Nanobody substitutions against a Tannerella muconolactone isomerase domain-containing protein

The only tryptophan in the target sequence sat on a strand at the modelled site, beside a helical face of hydrophobic and basic residues. The target was a muconolactone isomerase domain-containing protein from Tannerella, possibly just one domain of it. All structures and binding outcomes here were computed, and none was measured.

Target: MTEYYLLECMIPDELPDKQFVESTKALLSFSRLMKCPCRQVQGENYWLVELPADQYAFCEAINAFEAFCPLYQIAHSLQYYPVETCPIRVK

Starting nanobody: QVQLQESGGGLVQPGGSLRLSCAASGSISDGSLLGWYRQAPGKQREPVAISITEELGRYAEPVKGRFTISRDNAQNKVYLQMNSLKPEDTAVYYCWLWDADDKDDSWGQGTQVTVSS

The predicted pose of the binder on its target:
């Protein structure tokens, strides 16, 4: 595999402070439950969730996050990265 | 087990500045949240600043433009620079960590900040 699919997740800044914290905790907890590592990108205002390479596991993970994210007002976008440019694979 | 120790609190006049520091003992995992809360007498503990990245923070409205959070993951430290202090900022300030693995909040013992002429 020479490429990665990442789910970009952003928690809206306009949420009240308590909700923002709750949504952030929920994202981090859910990504651990799904065994999809979730990391901050230094200097950027979003989270990256690493999705499985296996096609079946990938579809299950995407479906799970698509159902999960709206519950906590988490905006999400699927992104593709070659290994050489992947933001969570820092040289 | 992560333990948090705050320092830098004290008595300061309105318009003054203080810099709070928090040292974490133990490893801070990638899934941890770090920040500062405060609790004034008779009020609930409230978020003040939450570290989004090492360079980016989210701030409560009353402190925007006056407070700056920063963190150094390599040294296991988080800081709160507090400028243009007002009497309304008087509170006990708590360093806060939440670990996604333990799903548990960790709090420092608190440091008193008093802004009074």
């Amino acid at each position: 595999m020479t490429e990665y699919y990442l789910l970009e997740c952003m928690i809206p800044d306009e949420l009240p402070d308590k909700q923002f914290v709750e949504s952030t905790k929920a994202l981090l907890s859910f990504s651990r439950l799904m065994k999809c590592p979730c990391r901050q990108v230094q200097g950027e205002n979003y989270w990256l969730v690493e999705l499985p390479a296996d096609q079946y596991a990938f579809c299950e993970a995407i479906n799970a996050f698509e159902a999960f994210c709206p519950l906590y007002q988490i905006a999400h976008s699927l992104q593709y990265y070659p290994v050489e440019t992947c933001p969570i694979r820092v040289k | 087990q992560v333990q948090l120790q705050e320092s830098g609190g004290g008595l300061v006049q309105p318009g003054g500045s203080l810099r709070l520091s928090c040292a974490a003992s133990g490893s801070i995992s990638d899934g941890s949240l770090l920040g500062w809360y405060r609790q004034a007498p008779g009020k609930q503990r409230e978020p003040v600043a939450i570290s989004i990245t090492e360079e980016l923070g989210r701030y409560a409205e009353p402190v925007k433009g006056r407070f700056t959070i920063s963190r150094d993951n390599a040294q296991n430290k988080v800081y709160l620079q507090m400028n243009s202090l007002k009497p309304e900022d008087t509170a006990v300030y708590y360093c806060w960590l939440w670990d996604a693995d333990d799903k548990d909040d960790s709090w420092g013992q608190g440091t008193q900040v008093t802004v009074s002429s």

Numbering runs sequentially along each chain, without an antibody scheme. Substitutions were always in the nanobody, and each design was made from, and compared with, the best design so far.

1. Leu33 in CDR1 was changed to Tyr, and Lys103 in CDR3 to His. The leucine had packed against the target's Thr24, Leu28 and Trp47, and the lysine against its Ser29. Predicted affinity decreased sharply. No reliable pose emerged. Tyrosine may have fitted a leucine's space poorly, though the histidine could also have been responsible.

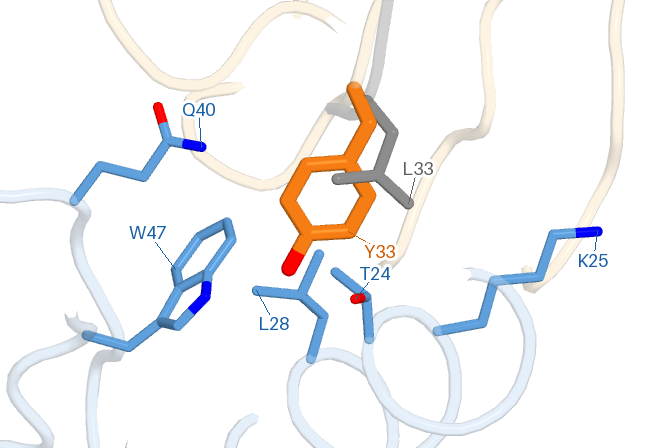
Leu33 to Tyr on the earlier pose near Thr24, Leu28 and Trp47, with the old side chain gray, the new one orange and target residues blue. Each close-up shows one of several predicted models, with close polar atoms joined by dashes; the text goes by what most predictions agree on, which may be fewer bonds.

2. Leu33 to Lys altered the same largely hydrophobic contact, again alongside Lys103 to His. Judged against the starting design, the modelled hold was far looser. The complex could not be placed confidently. Burying a charge beside the target's Leu28 would be costly, but the shared histidine might have explained both results.

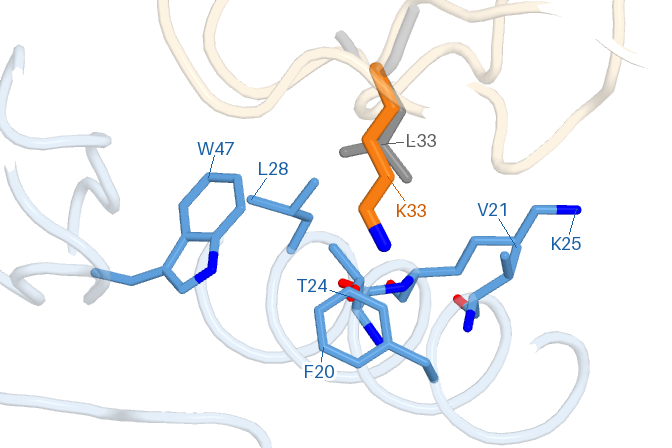
Leu33 to Lys, laid onto the earlier pose, near the target's Thr24, Leu28 and Trp47.

3. Gly31 to Ser in CDR1 came with Trp98 to Tyr in CDR3. The glycine had grazed the target's Leu28 and Arg32, and the tryptophan had rested on its Lys25 and Leu28. The pair was classed as affinity-enhancing in the prediction. Ser31 packed against the target's Arg32, while Tyr98 kept the Lys25 contact and hydrogen-bonded to Ser29. The nanobody's Leu33 reached Lys25, and Ala100 traded its Arg32 contact for a backbone hydrogen bond with Ser29. These polar links plausibly helped, and both substitutions were carried forward.

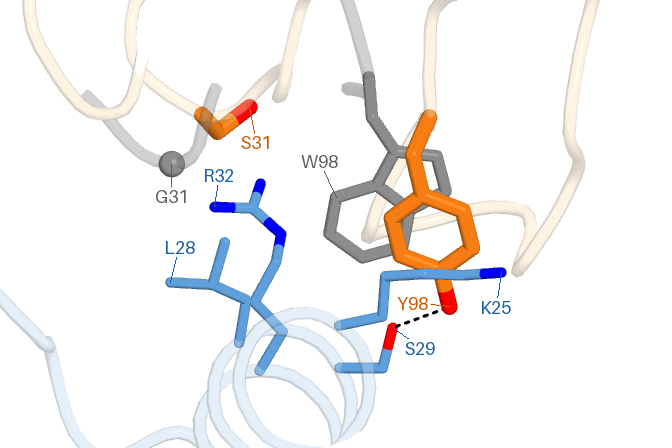
Trp98 to Tyr and Gly31 to Ser, with the target's Lys25, Leu28, Ser29 and Arg32.

4. Arg58 in CDR2 became Asn, and Tyr98 reverted to Trp. The arginine had formed salt bridges with the target's Asp13 and Asp17, hydrogen-bonded to the backbone of Asp13 and Leu15, and lain against Phe20. Predicted binding went down. The nanobody adopted another pose, with Asn58 at the target's Ala26, Ser29 and Leu33, and Trp98 at its Leu28 and Arg32. Short, neutral asparagine probably could not anchor the acidic patch, although the tyrosine was lost too.

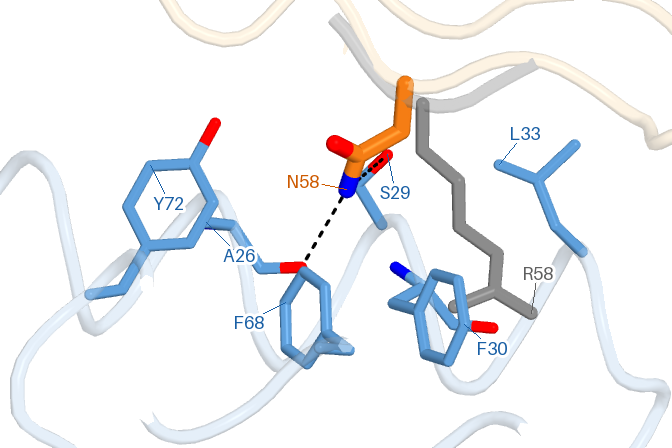
Arg58 to Asn, with the old binder laid onto the new pose, near the target's Ala26, Ser29 and Leu33.

5. Next came Glu55 to Thr in CDR2 and Tyr98 to Arg. The glutamate had only brushed the target's Gln42, while the tyrosine had engaged its Lys25 and Ser29. The predicted call was little change in binding. The pose shifted, and neither new residue touched the target consistently, so the contacts did not explain the tie. Neither substitution was kept.

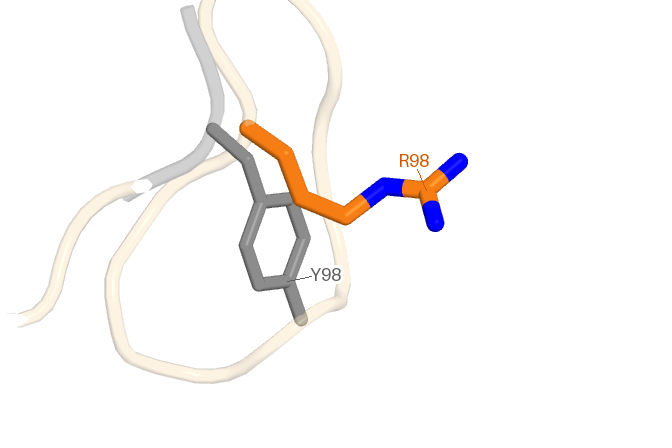
Tyr98 to Arg, with the old binder laid onto the new pose and no target residue close enough to draw.

6. Leu56 in CDR2, marginally touching the target's Gln40, became Ile, and Asp101 in CDR3, salt-bridged to its Arg32, became Lys. Predicted affinity decreased. Ile56 just reached the target's Gly43, and Lys101 still lay against Arg32, but the salt bridge went, as did Ala100's hydrogen bond. Placing like charges together was a likely cost.

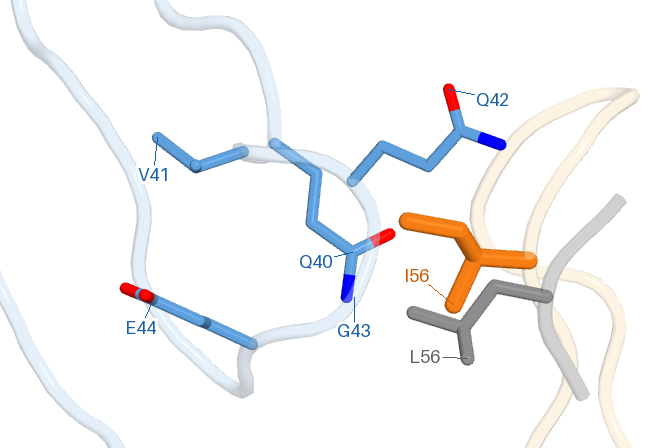
Leu56 to Ile, near the target's Gln40 and Gly43.

7. Arg58 to Met altered the residue facing the target's two aspartates, and Lys103 to Leu the one against its Ser29. The computed hold was much looser than that of the best design so far. No dependable pose was found. Both replacements kept hydrocarbon bulk but removed a positive charge, suggesting that packing alone was insufficient at one or both positions.

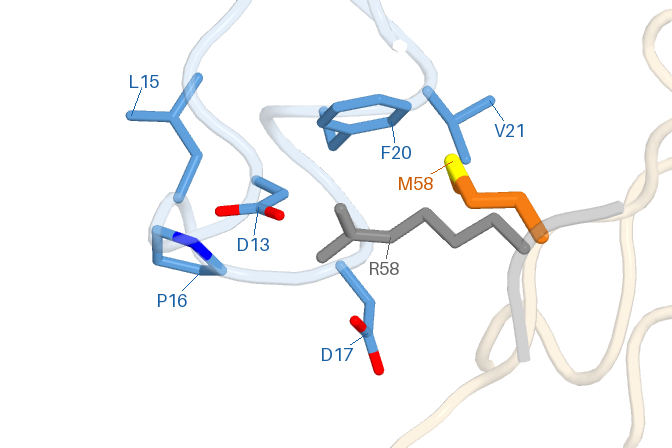
Arg58 to Met, with the target's Asp13, Leu15, Asp17 and Phe20.

8. Leu56, at the edge of the target's Gln40, was changed to Phe, and Arg58, at its acidic patch, to Pro. The prediction classed this design as strongly affinity-reducing. Its placement was uncertain. Proline offers none of arginine's hydrogen bonds and may have distorted the backbone, while the phenylalanine's share remained unknown.

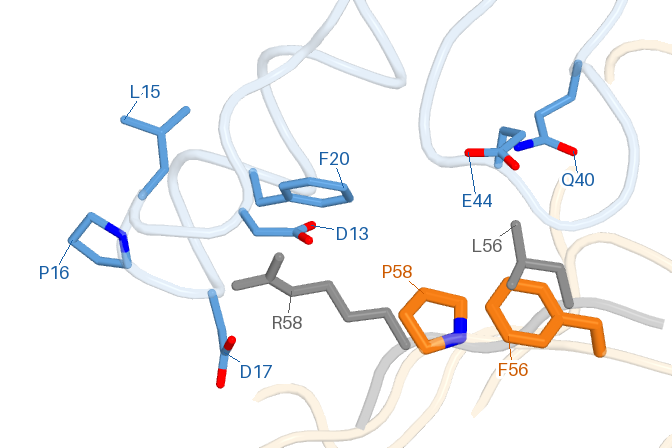
Arg58 to Pro and Leu56 to Phe, laid onto the earlier pose, near the target's Asp13, Asp17, Phe20 and Gln40.

9. Leu33 to Ile was paired with Ile52 to Glu in CDR2. The leucine had contacted the target's Thr24, Lys25 and Leu28, and the isoleucine its Trp47. Modelled binding fell. Ile33 kept Thr24 and Leu28 but exchanged Lys25 for Trp47, and Glu52 lay against Gln40 instead of the tryptophan. Losing a hydrophobic side chain beside that ring may have hurt, as may the altered branching at position 33.

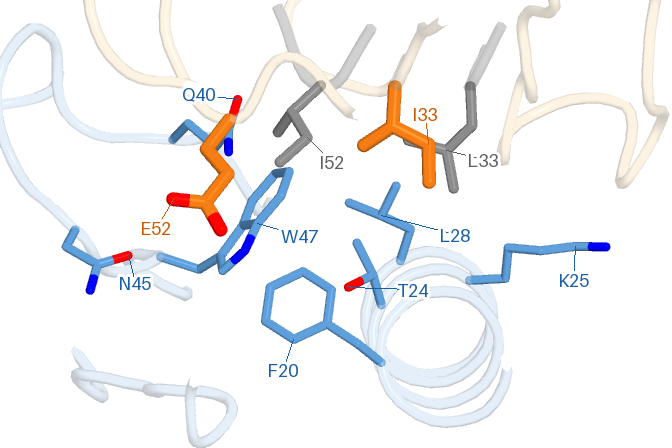
Leu33 to Ile and Ile52 to Glu, with the target's Thr24, Leu28, Gln40 and Trp47.

10. This design combined Leu56 to Glu, at the slight contact with the target's Gln40, and Ala100 to Tyr in CDR3. The alanine had sat against the target's Leu28, its backbone hydrogen-bonded to Ser29. The call was a large drop in predicted binding. No trustworthy complex resulted. A backbone lying so close to the helix may have left little room for a ring, though the new charge could have contributed.

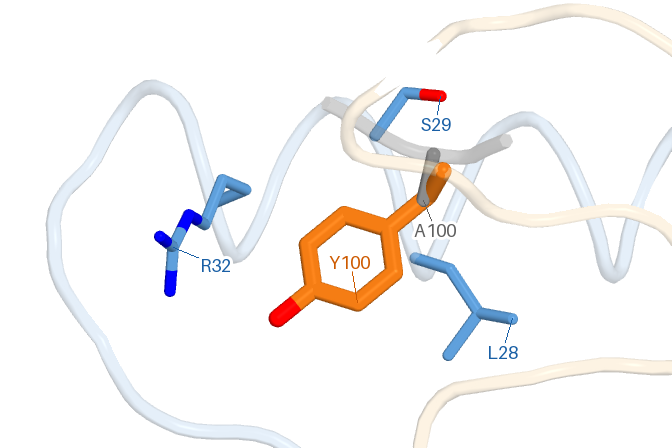
Ala100 to Tyr, with the target's Leu28, Ser29 and Arg32.

11. Arg58 to Tyr and Ala100 to Phe put aromatic rings where the nanobody had met the target's aspartates and its Leu28 and Ser29, respectively. Expected affinity decreased greatly. The pose was unresolved. Lost charge pairing, crowding at the helix, or both could have accounted for this.

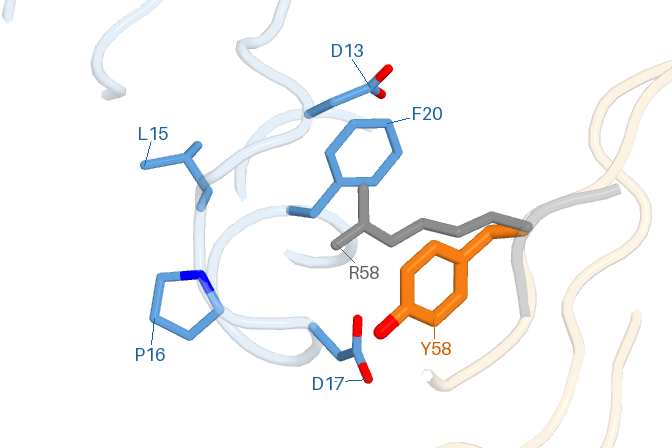
Arg58 to Tyr, laid onto the earlier pose, near the target's Asp13, Asp17 and Phe20.

12. Leu56 to Ile, beside the target's Gln40, was tried again, now with Asp101 to His at the salt bridge to its Arg32. Against the best design so far, the predicted hold was far looser. No convincing pose appeared. Only position 101 differed from design 6, so histidine seemed less tolerated than lysine, which charge alone could not explain.

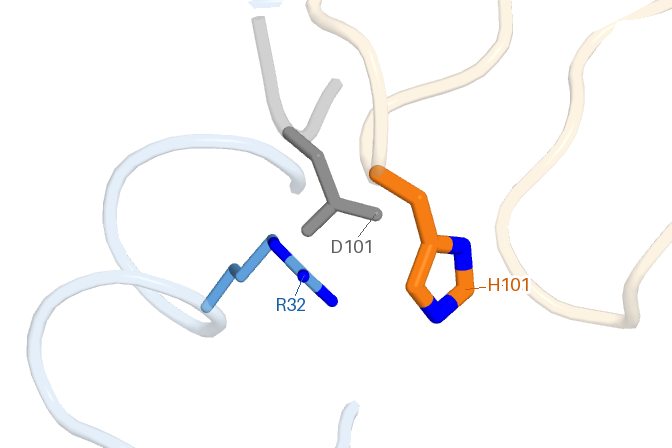
Asp101 to His, beside the target's Arg32.

13. Ala100, against the target's Leu28 and Ser29, became Trp, and Asp105 in CDR3, salt-bridged to its Lys25, became Gly. The computed classification was strongly affinity-reducing. The model gave no secure placement. Tryptophan probably crowded the helix, while glycine removed a charge partner and may have loosened the loop.

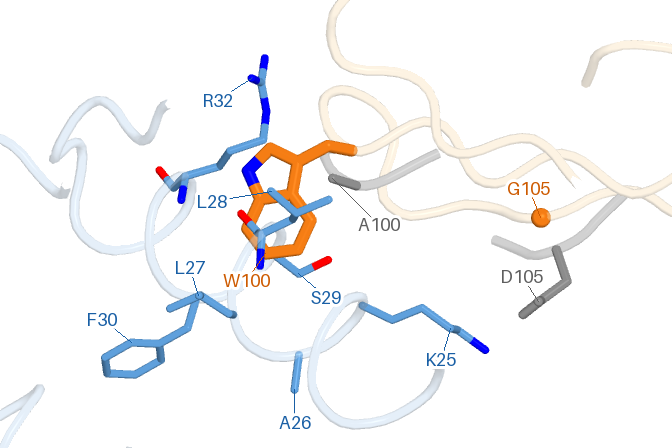
Ala100 to Trp and Asp105 to Gly, laid onto the earlier pose, near the target's Lys25, Leu28 and Ser29.

14. Thr53 to Ser and Leu56 to Met changed two CDR2 residues that had scarcely reached the target's Gln40. Predicted binding went up. Ser53 made a backbone hydrogen bond with Gln40, and Met56 packed against the target's Gly43 and Glu44. Unbranched side chains may have let CDR2 settle closer to this strand and loop. Their effects were not separated, and both were carried forward.

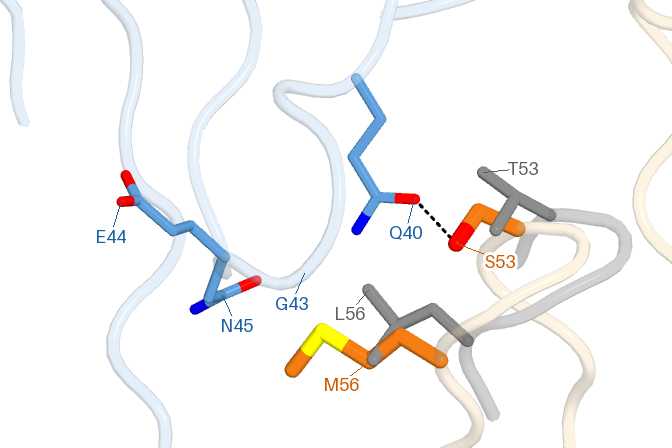
Leu56 to Met and Thr53 to Ser, with the target's Gln40, Gly43, Glu44 and Asn45.

15. Ile52 to Val and Glu55 to Asn shortened two side chains. In the updated model, the isoleucine had packed against the target's Phe20 and Gln40, and the glutamate had hydrogen-bonded to its Gln42. The predicted call was reduced binding. Val52 only grazed Gln40, Asn55 had no lasting contact, and Ala100 lost its hydrogen bond. Both replacements apparently lacked reach.

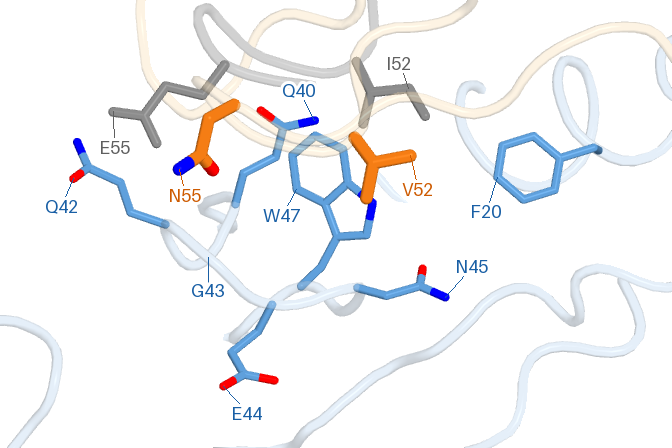
Ile52 to Val and Glu55 to Asn, with the target's Phe20, Gln40 and Gln42.

16. Phe replaced both Leu33, which had rested on the target's Thr24, Lys25 and Leu28, and Arg58, which had bonded to its Asp17 and the backbone of Asp13 and Leu15. Predicted affinity decreased steeply. No pose could be trusted. A ring may have been too bulky at position 33, and could not supply the polar bonds at 58.

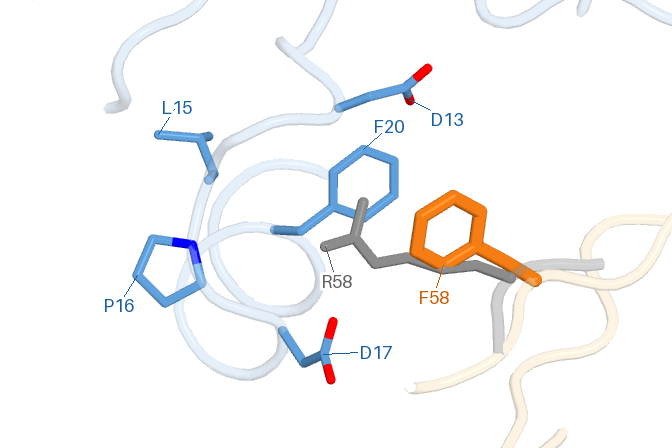
Arg58 to Phe, laid onto the earlier pose, near the target's Asp13, Leu15, Asp17 and Phe20.

17. In CDR1, Ser31 became Ala and Ser32 became His. The first had touched the target's Arg32, and the second had made no regular contact. Judged against the best design so far, the modelled hold was firmer. Ala31 kept its contact, and His32 made none. The nanobody's Asp30 gained a salt bridge to the target's Arg32, Ile52 reached Trp47 and Ala100 packed against Ser29, though Glu55 lost its hydrogen bond. The benefit seemed indirect, perhaps through a reshaped CDR1, and both substitutions were kept.

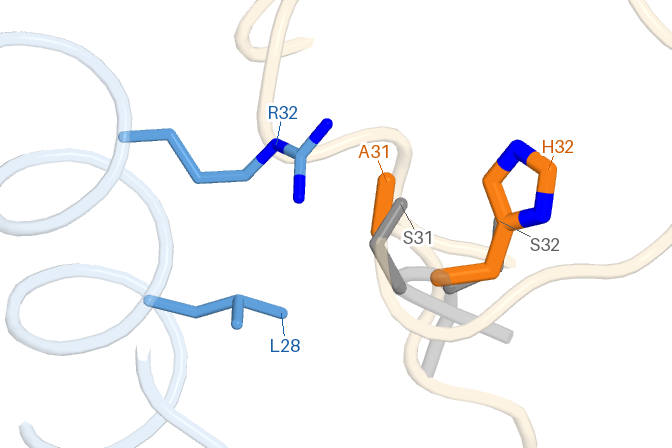
Ser31 to Ala and Ser32 to His, with the target's Leu28 and Arg32.

18. Ala100 to Tyr was combined with Lys103 to Gln. Both old residues had touched the target's Ser29, and the alanine also its Leu28. The design was classed as strongly affinity-reducing by prediction. Tyr100 lay against the target's Leu28 and Trp47, while Gln103 contacted Arg32 and hydrogen-bonded to the Leu28 backbone. Asp30 and Ala31 lost the target's Arg32, and Ile52 lost Gln40. Accommodating the ring may have displaced the nanobody, though the glutamine's part was unknown.

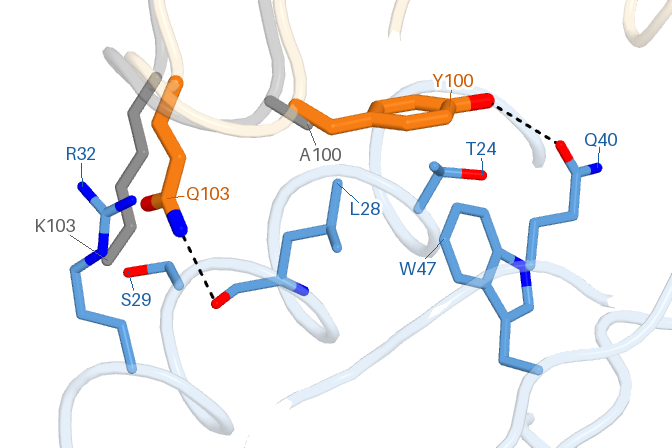
Ala100 to Tyr and Lys103 to Gln, with the old binder laid onto the new pose, near the target's Leu28, Arg32 and Trp47.

19. Ile52, packed against the target's Phe20, Gln40 and Trp47, became Thr, and Asp101, paired with its Arg32, became Leu. Predicted binding declined. Thr52 hydrogen-bonded to Gln40 and kept Trp47 but lost Phe20. Leu101 still touched Arg32, but the salt bridges from positions 101 and 30 disappeared, along with Ala31's contact and Ala100's packing against Ser29. One new hydrogen bond apparently could not offset these losses.

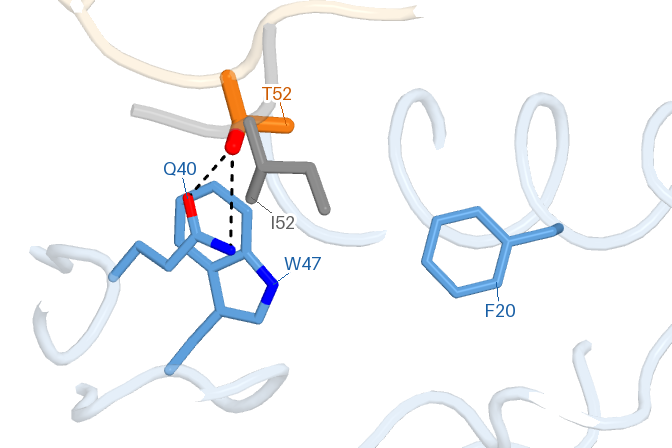
Ile52 to Thr, with the target's Phe20, Gln40 and Trp47.

Design 17 was the best overall, carrying Gly31 to Ala, Ser32 to His, Thr53 to Ser, Leu56 to Met and Trp98 to Tyr. Its predicted binding was far better than the starting design's, with moderate confidence in the interface.

Final nanobody: QVQLQESGGGLVQPGGSLRLSCAASGSISDAHLLGWYRQAPGKQREPVAISISEEMGRYAEPVKGRFTISRDNAQNKVYLQMNSLKPEDTAVYYCWLYDADDKDDSWGQGTQVTVSS

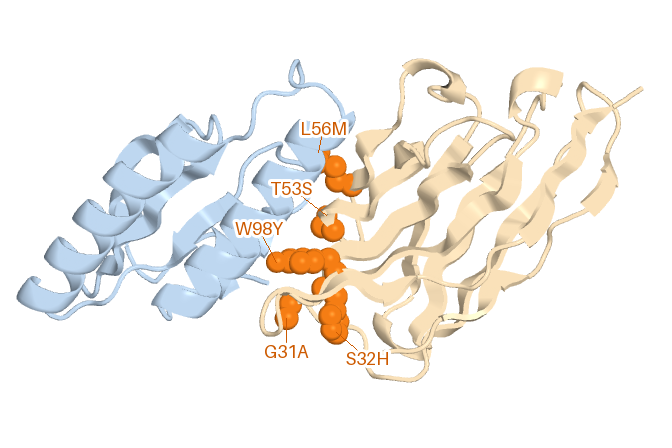
The final complex, with the target pale blue, the nanobody pale orange and side chains differing from the start as orange spheres.

The predictions favored charge partners around a hydrophobic center, although paired substitutions left individual contributions uncertain. On the nanobody, they favored Arg58 for the target's Asp17 and nearby backbone, Asp30 and Asp101 for its Arg32, and Asp105 for its Lys25. In the center, Leu33 covered the target's Thr24 and Leu28, and Ile52 its Phe20 and Trp47. Nanobody residues Pro47, Ile50 and Trp96 also packed against the helix but were never varied.

Around the target's Ser29, the models preferred a small residue at nanobody position 100, lysine at 103 and a hydrogen-bonding tyrosine at 98, though a design with arginine there tied in another pose. Near its Gln40, they favored Ser53 with flexible Met56, and near its Arg32, Ala31 with His32. They disfavored designs that put a ring at 100, replaced Leu33, Arg58 or Lys103, made position 52 shorter or polar, or removed the acids at 101 or 105.